The binder in this run covers a patch of β-strands and neighbouring loops on a CULT domain-containing protein from Magnetospirillum. The strands present isoleucine, leucine and arginine side chains, and several aromatic residues lie nearby. The binder is a helical miniprotein of 70 residues.

Target sequence: MPLDAGGQNSTQMVLAPGASIFRCRQCGQTISRHDWLLPMGGDHEHVVFNPAGMIFCVWCFSLAQGLRLIGAPSGEFSWFKGYDWTIALCGQCGSHLGWHYEGGSQPRTFFGLIKDRLAEGPAD

Starting binder sequence: QFKLKKFKNKEELVKYMEEEIEEIFKKYSAPGEILENLEYLFDLYKKQAKKYGVAKKMKKMYKKLLLKYQ

A model of the two together, with the target as the first chain:
């Protein structure tokens, strides 16, 4: 296995492939994947505050699933310039997992998900 | 289908909406339950709000409530 010899052995570090799926921490609903992380402004991680002073560690994703979006897009207090947000809930249990962003460019849409409300684990 | 409440005027409609919003937040704590009930409540009275000239006010109230989940 020459390519796998670059695992955590002798050739080069092979990142452990164990964590590939993000699930709702409350109920296990499949939400996103590690491969879908999106470095908005050069970093997938953004620490932000909402109008009520709540702090969120937001991880940006190009794709997500298993969500239910609430309401119409709003630009009010948006953390990402040029994007309007909608509330994203876990589609199974209703936990507030983050927001869907749209109306921008490069990319036109993305998801901002609350890191500590997701659980990362192996794919099925 | 249940019977829709009819109000005499905009003041009674607005007061009822404010009271029902307060009851939703008292009764539920899960975001999904709160947001589903808010959506239902505002949709249910959308036509009466238009009839009494308070549709813009109701839309603003709804948007302000959703901002709690920004």
């Amino acid at each position: 296995m020459p390519l796998d010899a670059g695992g955590q052995n002798s050739t080069q570090m092979v990142l452990a492939p164990g964590a590939s799926i993000f699930r709702c921490r409350q109920c296990g609903q499949t939400i996103s994947r590690h491969d879908w992380l999106l470095p908005m402004g050069g970093d997938h991680e953004h620490v932000v505050f909402n109008p009520a002073g709540m702090i969120f560690c937001v991880w940006c994703f190009s794709l997500a699933q298993g969500l239910r979006l609430i309401g119409a897009p709003s630009g009010e207090f948006s953390w990402f310039k040029g994007y309007d947000w909608t509330i994203a809930l876990c589609g199974q249990c209703g936990s507030h997992l983050g927001w869907h962003y749209e109306g921008g460019s490069q990319p036109r849409t993305f998801f901002g998900l609350i890191k500590d409300r997701l659980a990362e684990g192996p794919a099925d | 289908q249940f019977k829709l409440k009819k109000f005499k005027n905009k003041e009674e409609l607005v007061k009822y909406m404010e009271e029902e919003i307060e009851e939703i937040f008292k009764k539920y704590s899960a975001p999904g339950e709160i947001l589903e009930n808010l959506e239902y409540l505002f949709d249910l009275y959308k036509k009466q709000a238009k009839k009494y000239g308070v549709a813009k006010k109701m839309k603003k109230m709804y948007k302000k409530l959703l901002l709690k989940y920004q």

Every structure and outcome here comes from a prediction model, and none has been measured at the bench.

At the start, the binder's second helix places P31 against target H96, and G32 forms a backbone-to-backbone hydrogen bond with target G94. Further along, binder L35 rests on target I70, I87 and L89, while E36 pairs with target R68. The third helix contributes L66, L67 and Y69, and the chain ends with Q70 among the target's tryptophans. Each trial applies one or more substitutions to the parent, meaning the best design so far, and is compared with it.

Trial 1 combines E36W, L66D and Y69F, and the variant ranks far lower. In the parent, E36 forms a salt bridge with target R68, and L66 and Y69 both lean on target I87. The model cannot place the variant with confidence, so there are no new contacts to read. Losing the salt bridge and putting a charge beside an isoleucine are both plausible costs, but no single substitution can be blamed.

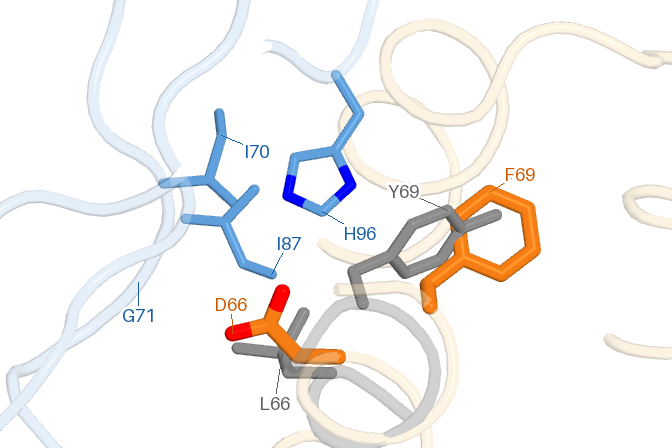
Y69F and L66D laid onto the parent's pose near target I70, G71, I87 and H96, with old side chains in gray, new ones in orange and target residues in blue. Here and below, any dashes link polar atoms that lie close in one sampled model; the text counts only contacts that most of the models share.

Trial 2 tries P31N, E36A and L66W, which together are expected to reduce affinity sharply. Again no reliable pose emerges. Asparagine replaces the proline ring that sat against target H96, alanine cannot pair with target R68, and tryptophan needs much more room beside target I87 than leucine did. Any of these could matter, and the starting design remains the parent.

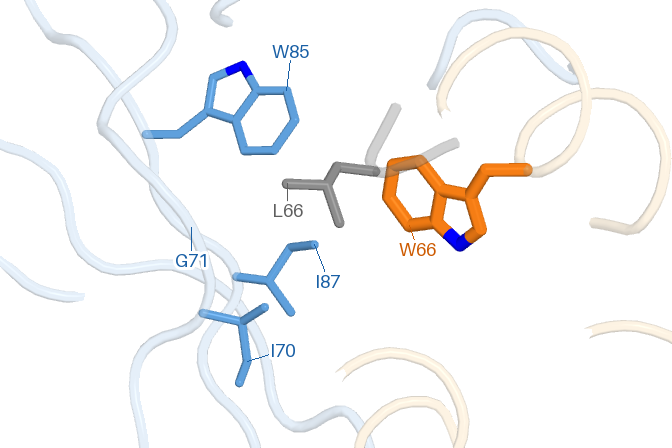
L66W laid onto the parent's pose, with target I70, G71, W85 and I87.

Trial 3 makes the single substitution E36D, and it ranks higher. Glutamate at this second-helix position both lay against target R68 and formed a salt bridge with it. Aspartate, one methylene shorter, keeps only the salt bridge. The contacts do not explain the gain, though a shorter side chain may give up less freedom when it holds the charge pair. D36 is carried forward.

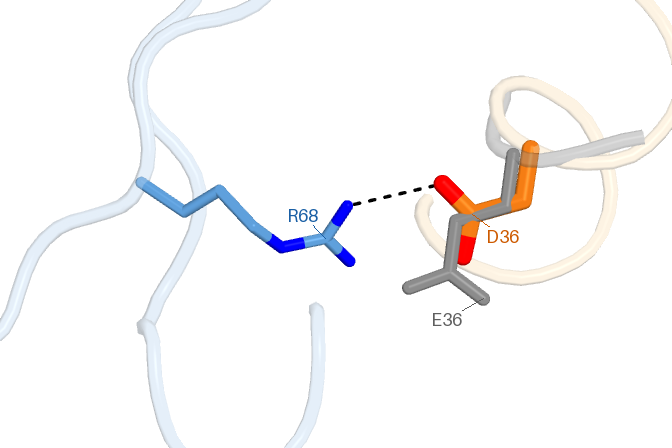
E36D beside target R68.

Trial 4 brings in Y40E, Y69F and Q70Y, and the result is far more likely to bind, by the model. Position 40, on the second helix, has no lasting contact with the target before or after. F69 keeps the tyrosine's contact with target I87 and its backbone hydrogen bonds to target H96 and W99, although it no longer rests against H96.

The larger rearrangement is at the binder's tip. In the parent, Q70 touches target P51, F77, W79 and W85 and hydrogen-bonds to the backbone of F77. Y70 leaves P51 and settles among F77, S78, W79, W85, W99 and Y101, with hydrogen bonds to the backbone of W79 and to Y101. Its own backbone stays bonded to target N50. A ring with a polar end seems well suited to this aromatic pocket, but this trial alone cannot divide the credit. All three substitutions pass into the new parent.

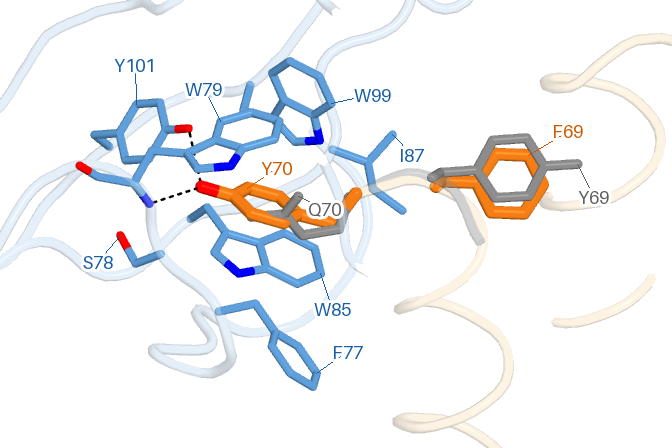
Q70Y and Y69F with target F77, S78, W79, W85, I87, W99 and Y101.

In trial 5, L35V is expected to hurt a great deal. From the second helix, leucine spans target I70, I87 and L89, whereas valine reaches only I70. Both side chains are hydrophobic, so the likely problem is reach: the shorter one leaves part of this nonpolar strand surface uncovered. Valine's weaker preference for helices may add to the cost.

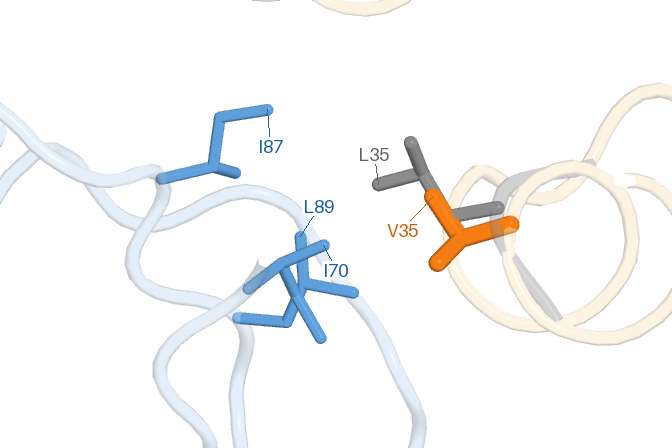
L35V against target I70, I87 and L89.

Trial 6 joins L35F, F69M and Y70N, and ranks far below the parent. The binder has no dependable placement. A bulky ring replaces the leucine on target I70, I87 and L89, a flexible chain replaces the ring on I87, and a small amide replaces the tyrosine in the aromatic pocket. With so much altered at once, the cause stays open.

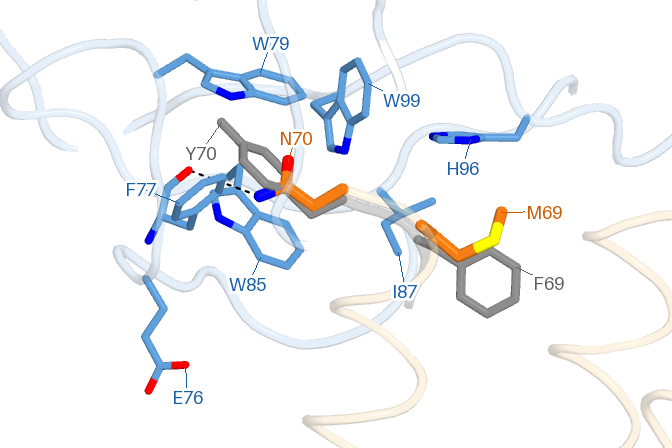
Y70N and F69M near target E76, F77, W79, W85, I87, H96 and W99.

Trial 7 tests Y70Q, a return to the original terminal residue, and it is expected to reduce affinity. Glutamine keeps the backbone bond to target N50, lies against P51, W79 and W85, and hydrogen-bonds to the backbone of F77. It gives up the tyrosine's packing with F77, S78, W99 and Y101, along with the bonds to W79 and Y101. Because only this position changes, the comparison supports giving Y70 at least part of the credit for trial 4.

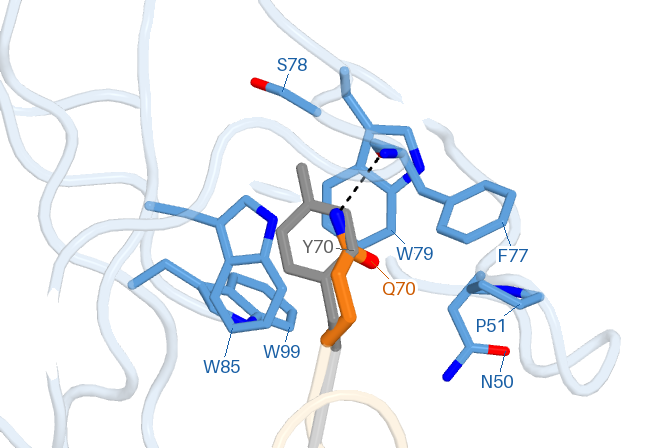
Y70Q among target N50, P51, F77, S78, W79, W85 and W99.

Trial 8 is Y70F, which the model finds far less likely to bind. Phenylalanine still sits in the pocket, touching target P51, F77, W79, W85 and W99, and the backbone bond to N50 survives. Without the hydroxyl, however, the hydrogen bonds to the W79 backbone and to Y101 disappear, as does the packing with S78 and Y101. This is a bigger setback than glutamine caused, which suggests that the pocket needs a polar partner and that a ring alone is not enough.

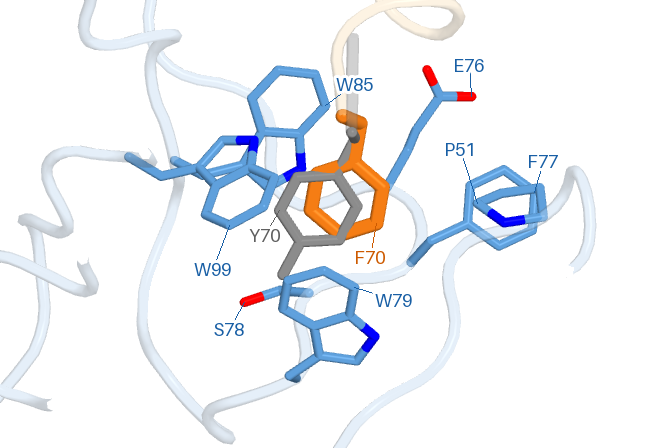
Y70F among target P51, E76, F77, S78, W79, W85 and W99.

Trial 9 changes the third helix with L66V, L67M and F69Y, and the ranking falls steeply. In the parent, L66 and F69 share target I87, while L67 lies against target E76, F77 and W85. The substitutions look conservative, yet the variant gets no trustworthy pose. Tyrosine at 69 was compatible with a pose in earlier parents, so suspicion leans toward the leucine replacements, though neither is isolated here.

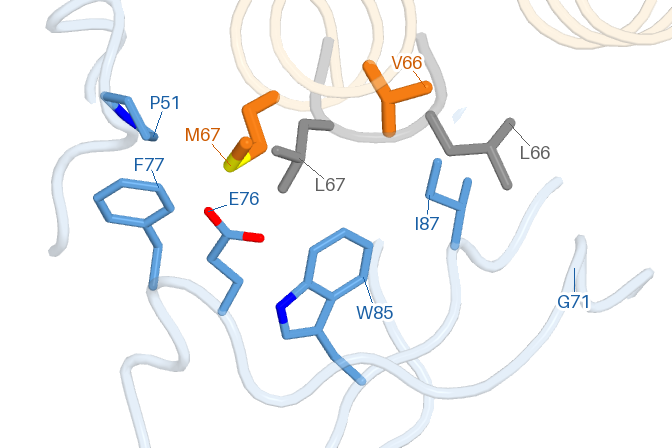
L67M and L66V near target P51, G71, E76, F77, W85 and I87.

In trial 10, L67F, F69I and Y70H are expected to cut affinity heavily. The model cannot settle on an interface. Phenylalanine adds bulk where leucine met target F77 and W85, isoleucine changes the shape presented to target I87, and histidine is shorter than the tyrosine that reached target Y101. These are possible explanations only.

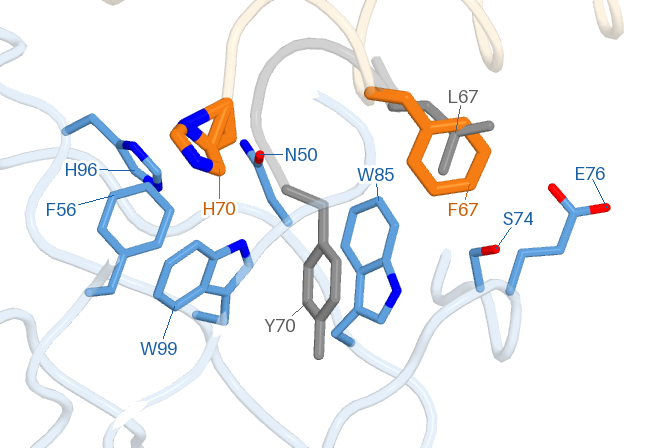
Y70H and L67F near target N50, F56, S74, E76, W85, H96 and W99.

Trial 11 groups L35K, F69L and Y70Q, and this variant ranks much lower, with its position on the target left uncertain. Y70Q alone gave a smaller drop and kept a pose, so the other substitutions probably add damage. A lysine charge over nonpolar target I70, I87 and L89 is a natural suspect, but the loss of the F69 ring beside I87 cannot be ruled out.

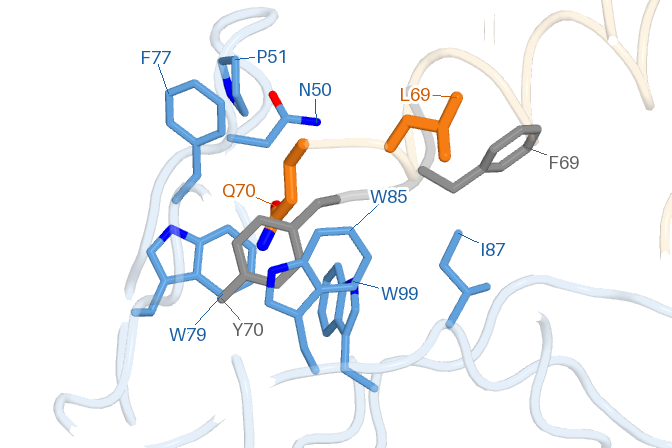
Y70Q and F69L near target N50, P51, F77, W79, W85, I87 and W99.

Trial 12 introduces Y70I, and it is expected to hurt badly. This one substitution is enough to leave the model unsure where the binder sits. Isoleucine has neither a flat ring to lay against the target's tryptophans nor a polar group to offer W79 or Y101. As with phenylalanine, hydrophobicity by itself appears insufficient at the tip.

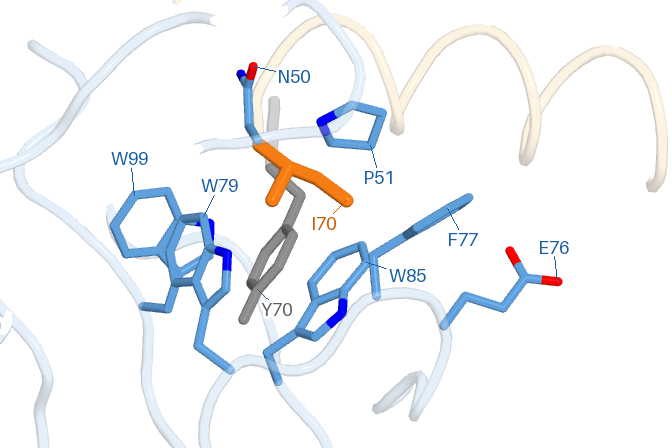
Y70I near target N50, P51, E76, F77, W79, W85 and W99.

With L35F on its own, trial 13 ranks far lower than the parent. The ring touches target I70 and I87 but misses L89, which leucine reached. The smaller valine also lost L89, so this surface seems to select for leucine's particular shape, and extra bulk is no substitute. The result also shows that L35F could account for much of the drop in trial 6.

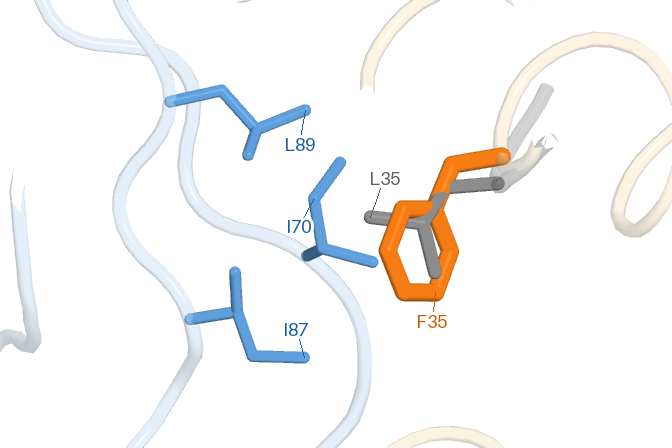
L35F against target I70, I87 and L89.

Trial 14 combines G32A, D36A and Y70W, giving a design much less likely to bind, by the model. No convincing pose is found. A methyl group at 32 may crowd the close backbone approach to target G94, alanine at 36 removes the charge that paired with target R68, and tryptophan may be too broad for the tyrosine's pocket. Their separate effects are unknown.

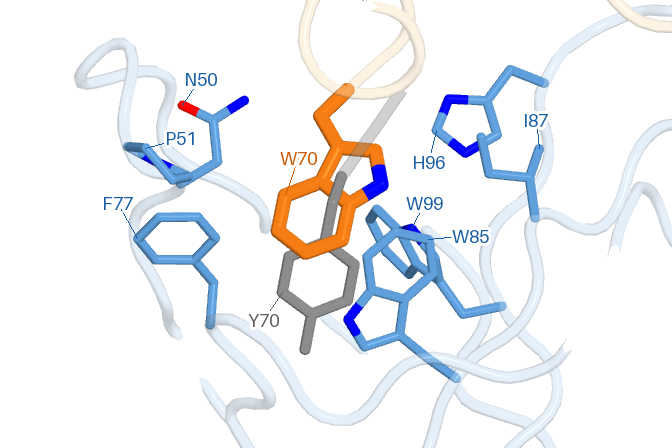
Y70W near target N50, P51, F77, W85, I87, H96 and W99.

Trial 15 makes L66A, and a large loss of affinity is expected. The parent's leucine touches only target I87, yet trimming it to a methyl group leaves the binder without a well-defined pose. Alanine is comfortable in a helix, so lost hydrophobic packing is the likelier cause, whether against I87 or within the binder itself. Even a residue with a modest footprint can be important.

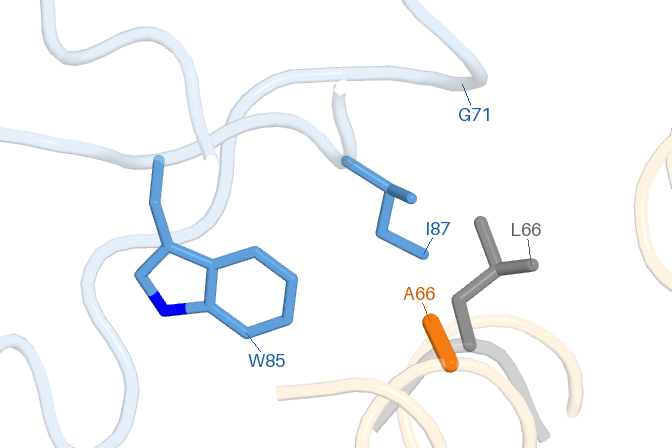
L66A near target G71, W85 and I87.

Trial 16 tries Y70K, which ranks lower. Lysine threads its chain past target P51, F77, W79, W85 and W99, and keeps both the backbone bond to N50 and a hydrogen bond to Y101. It loses the bond to the W79 backbone and the packing with S78 and Y101. Like glutamine, it costs less than phenylalanine or isoleucine, consistent with a pocket that rewards a long side chain ending in a hydrogen-bonding group.

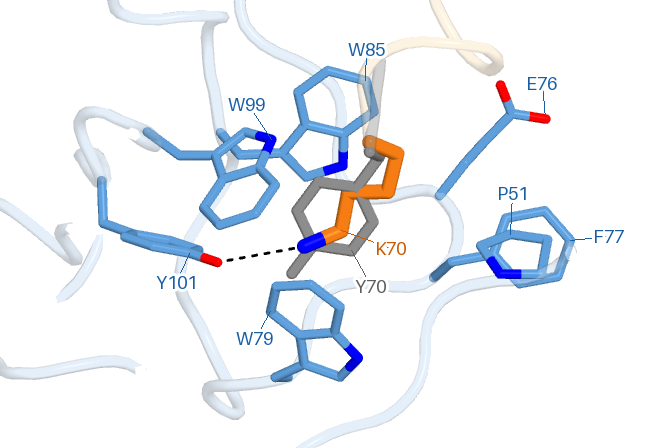
Y70K among target P51, E76, F77, W79, W85, W99 and Y101.

The best design overall is the one from trial 4, carrying E36D, Y40E, Y69F and Q70Y. It ranks far higher than the start, and the model is confident in its interface.

Final binder sequence: QFKLKKFKNKEELVKYMEEEIEEIFKKYSAPGEILDNLEELFDLYKKQAKKYGVAKKMKKMYKKLLLKFY

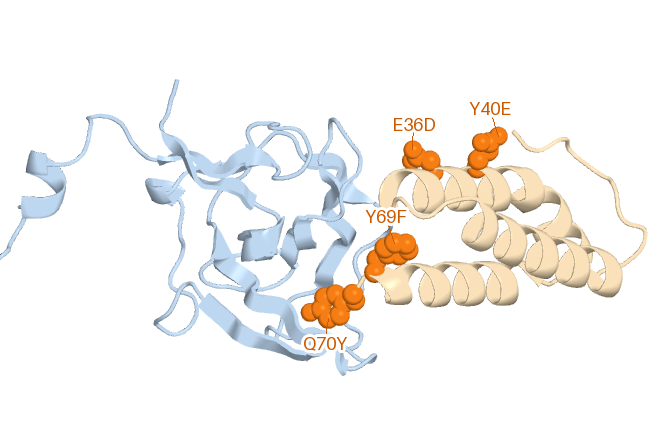
The whole final complex, with the target in pale blue, the binder in pale orange and the side chains that differ from the start as orange spheres.

For this target, the predictions favor a tyrosine at binder position 70, with its ring among target F77, W79, W85 and W99 and its hydroxyl available to the W79 backbone and Y101. Glutamine and lysine are weaker alternatives, and the purely nonpolar phenylalanine and isoleucine are poorer still. Over the strands, they favor leucine at 35 to span target I70, I87 and L89, and leucine at 66 beside I87. At 36, aspartate is preferred to glutamate as the partner for target R68.

Binder P31, G32, L67 and F69 complete the modelled interface, through nonpolar packing and backbone hydrogen bonds to target G94, H96 and W99. These positions were changed only in combination, so their individual preferences are less certain, as is any benefit from E40. The clearest things to avoid, by the model, are shrinking either L35 or L66, swapping L35 for phenylalanine, and leaving the terminal side chain without a polar group for the aromatic pocket.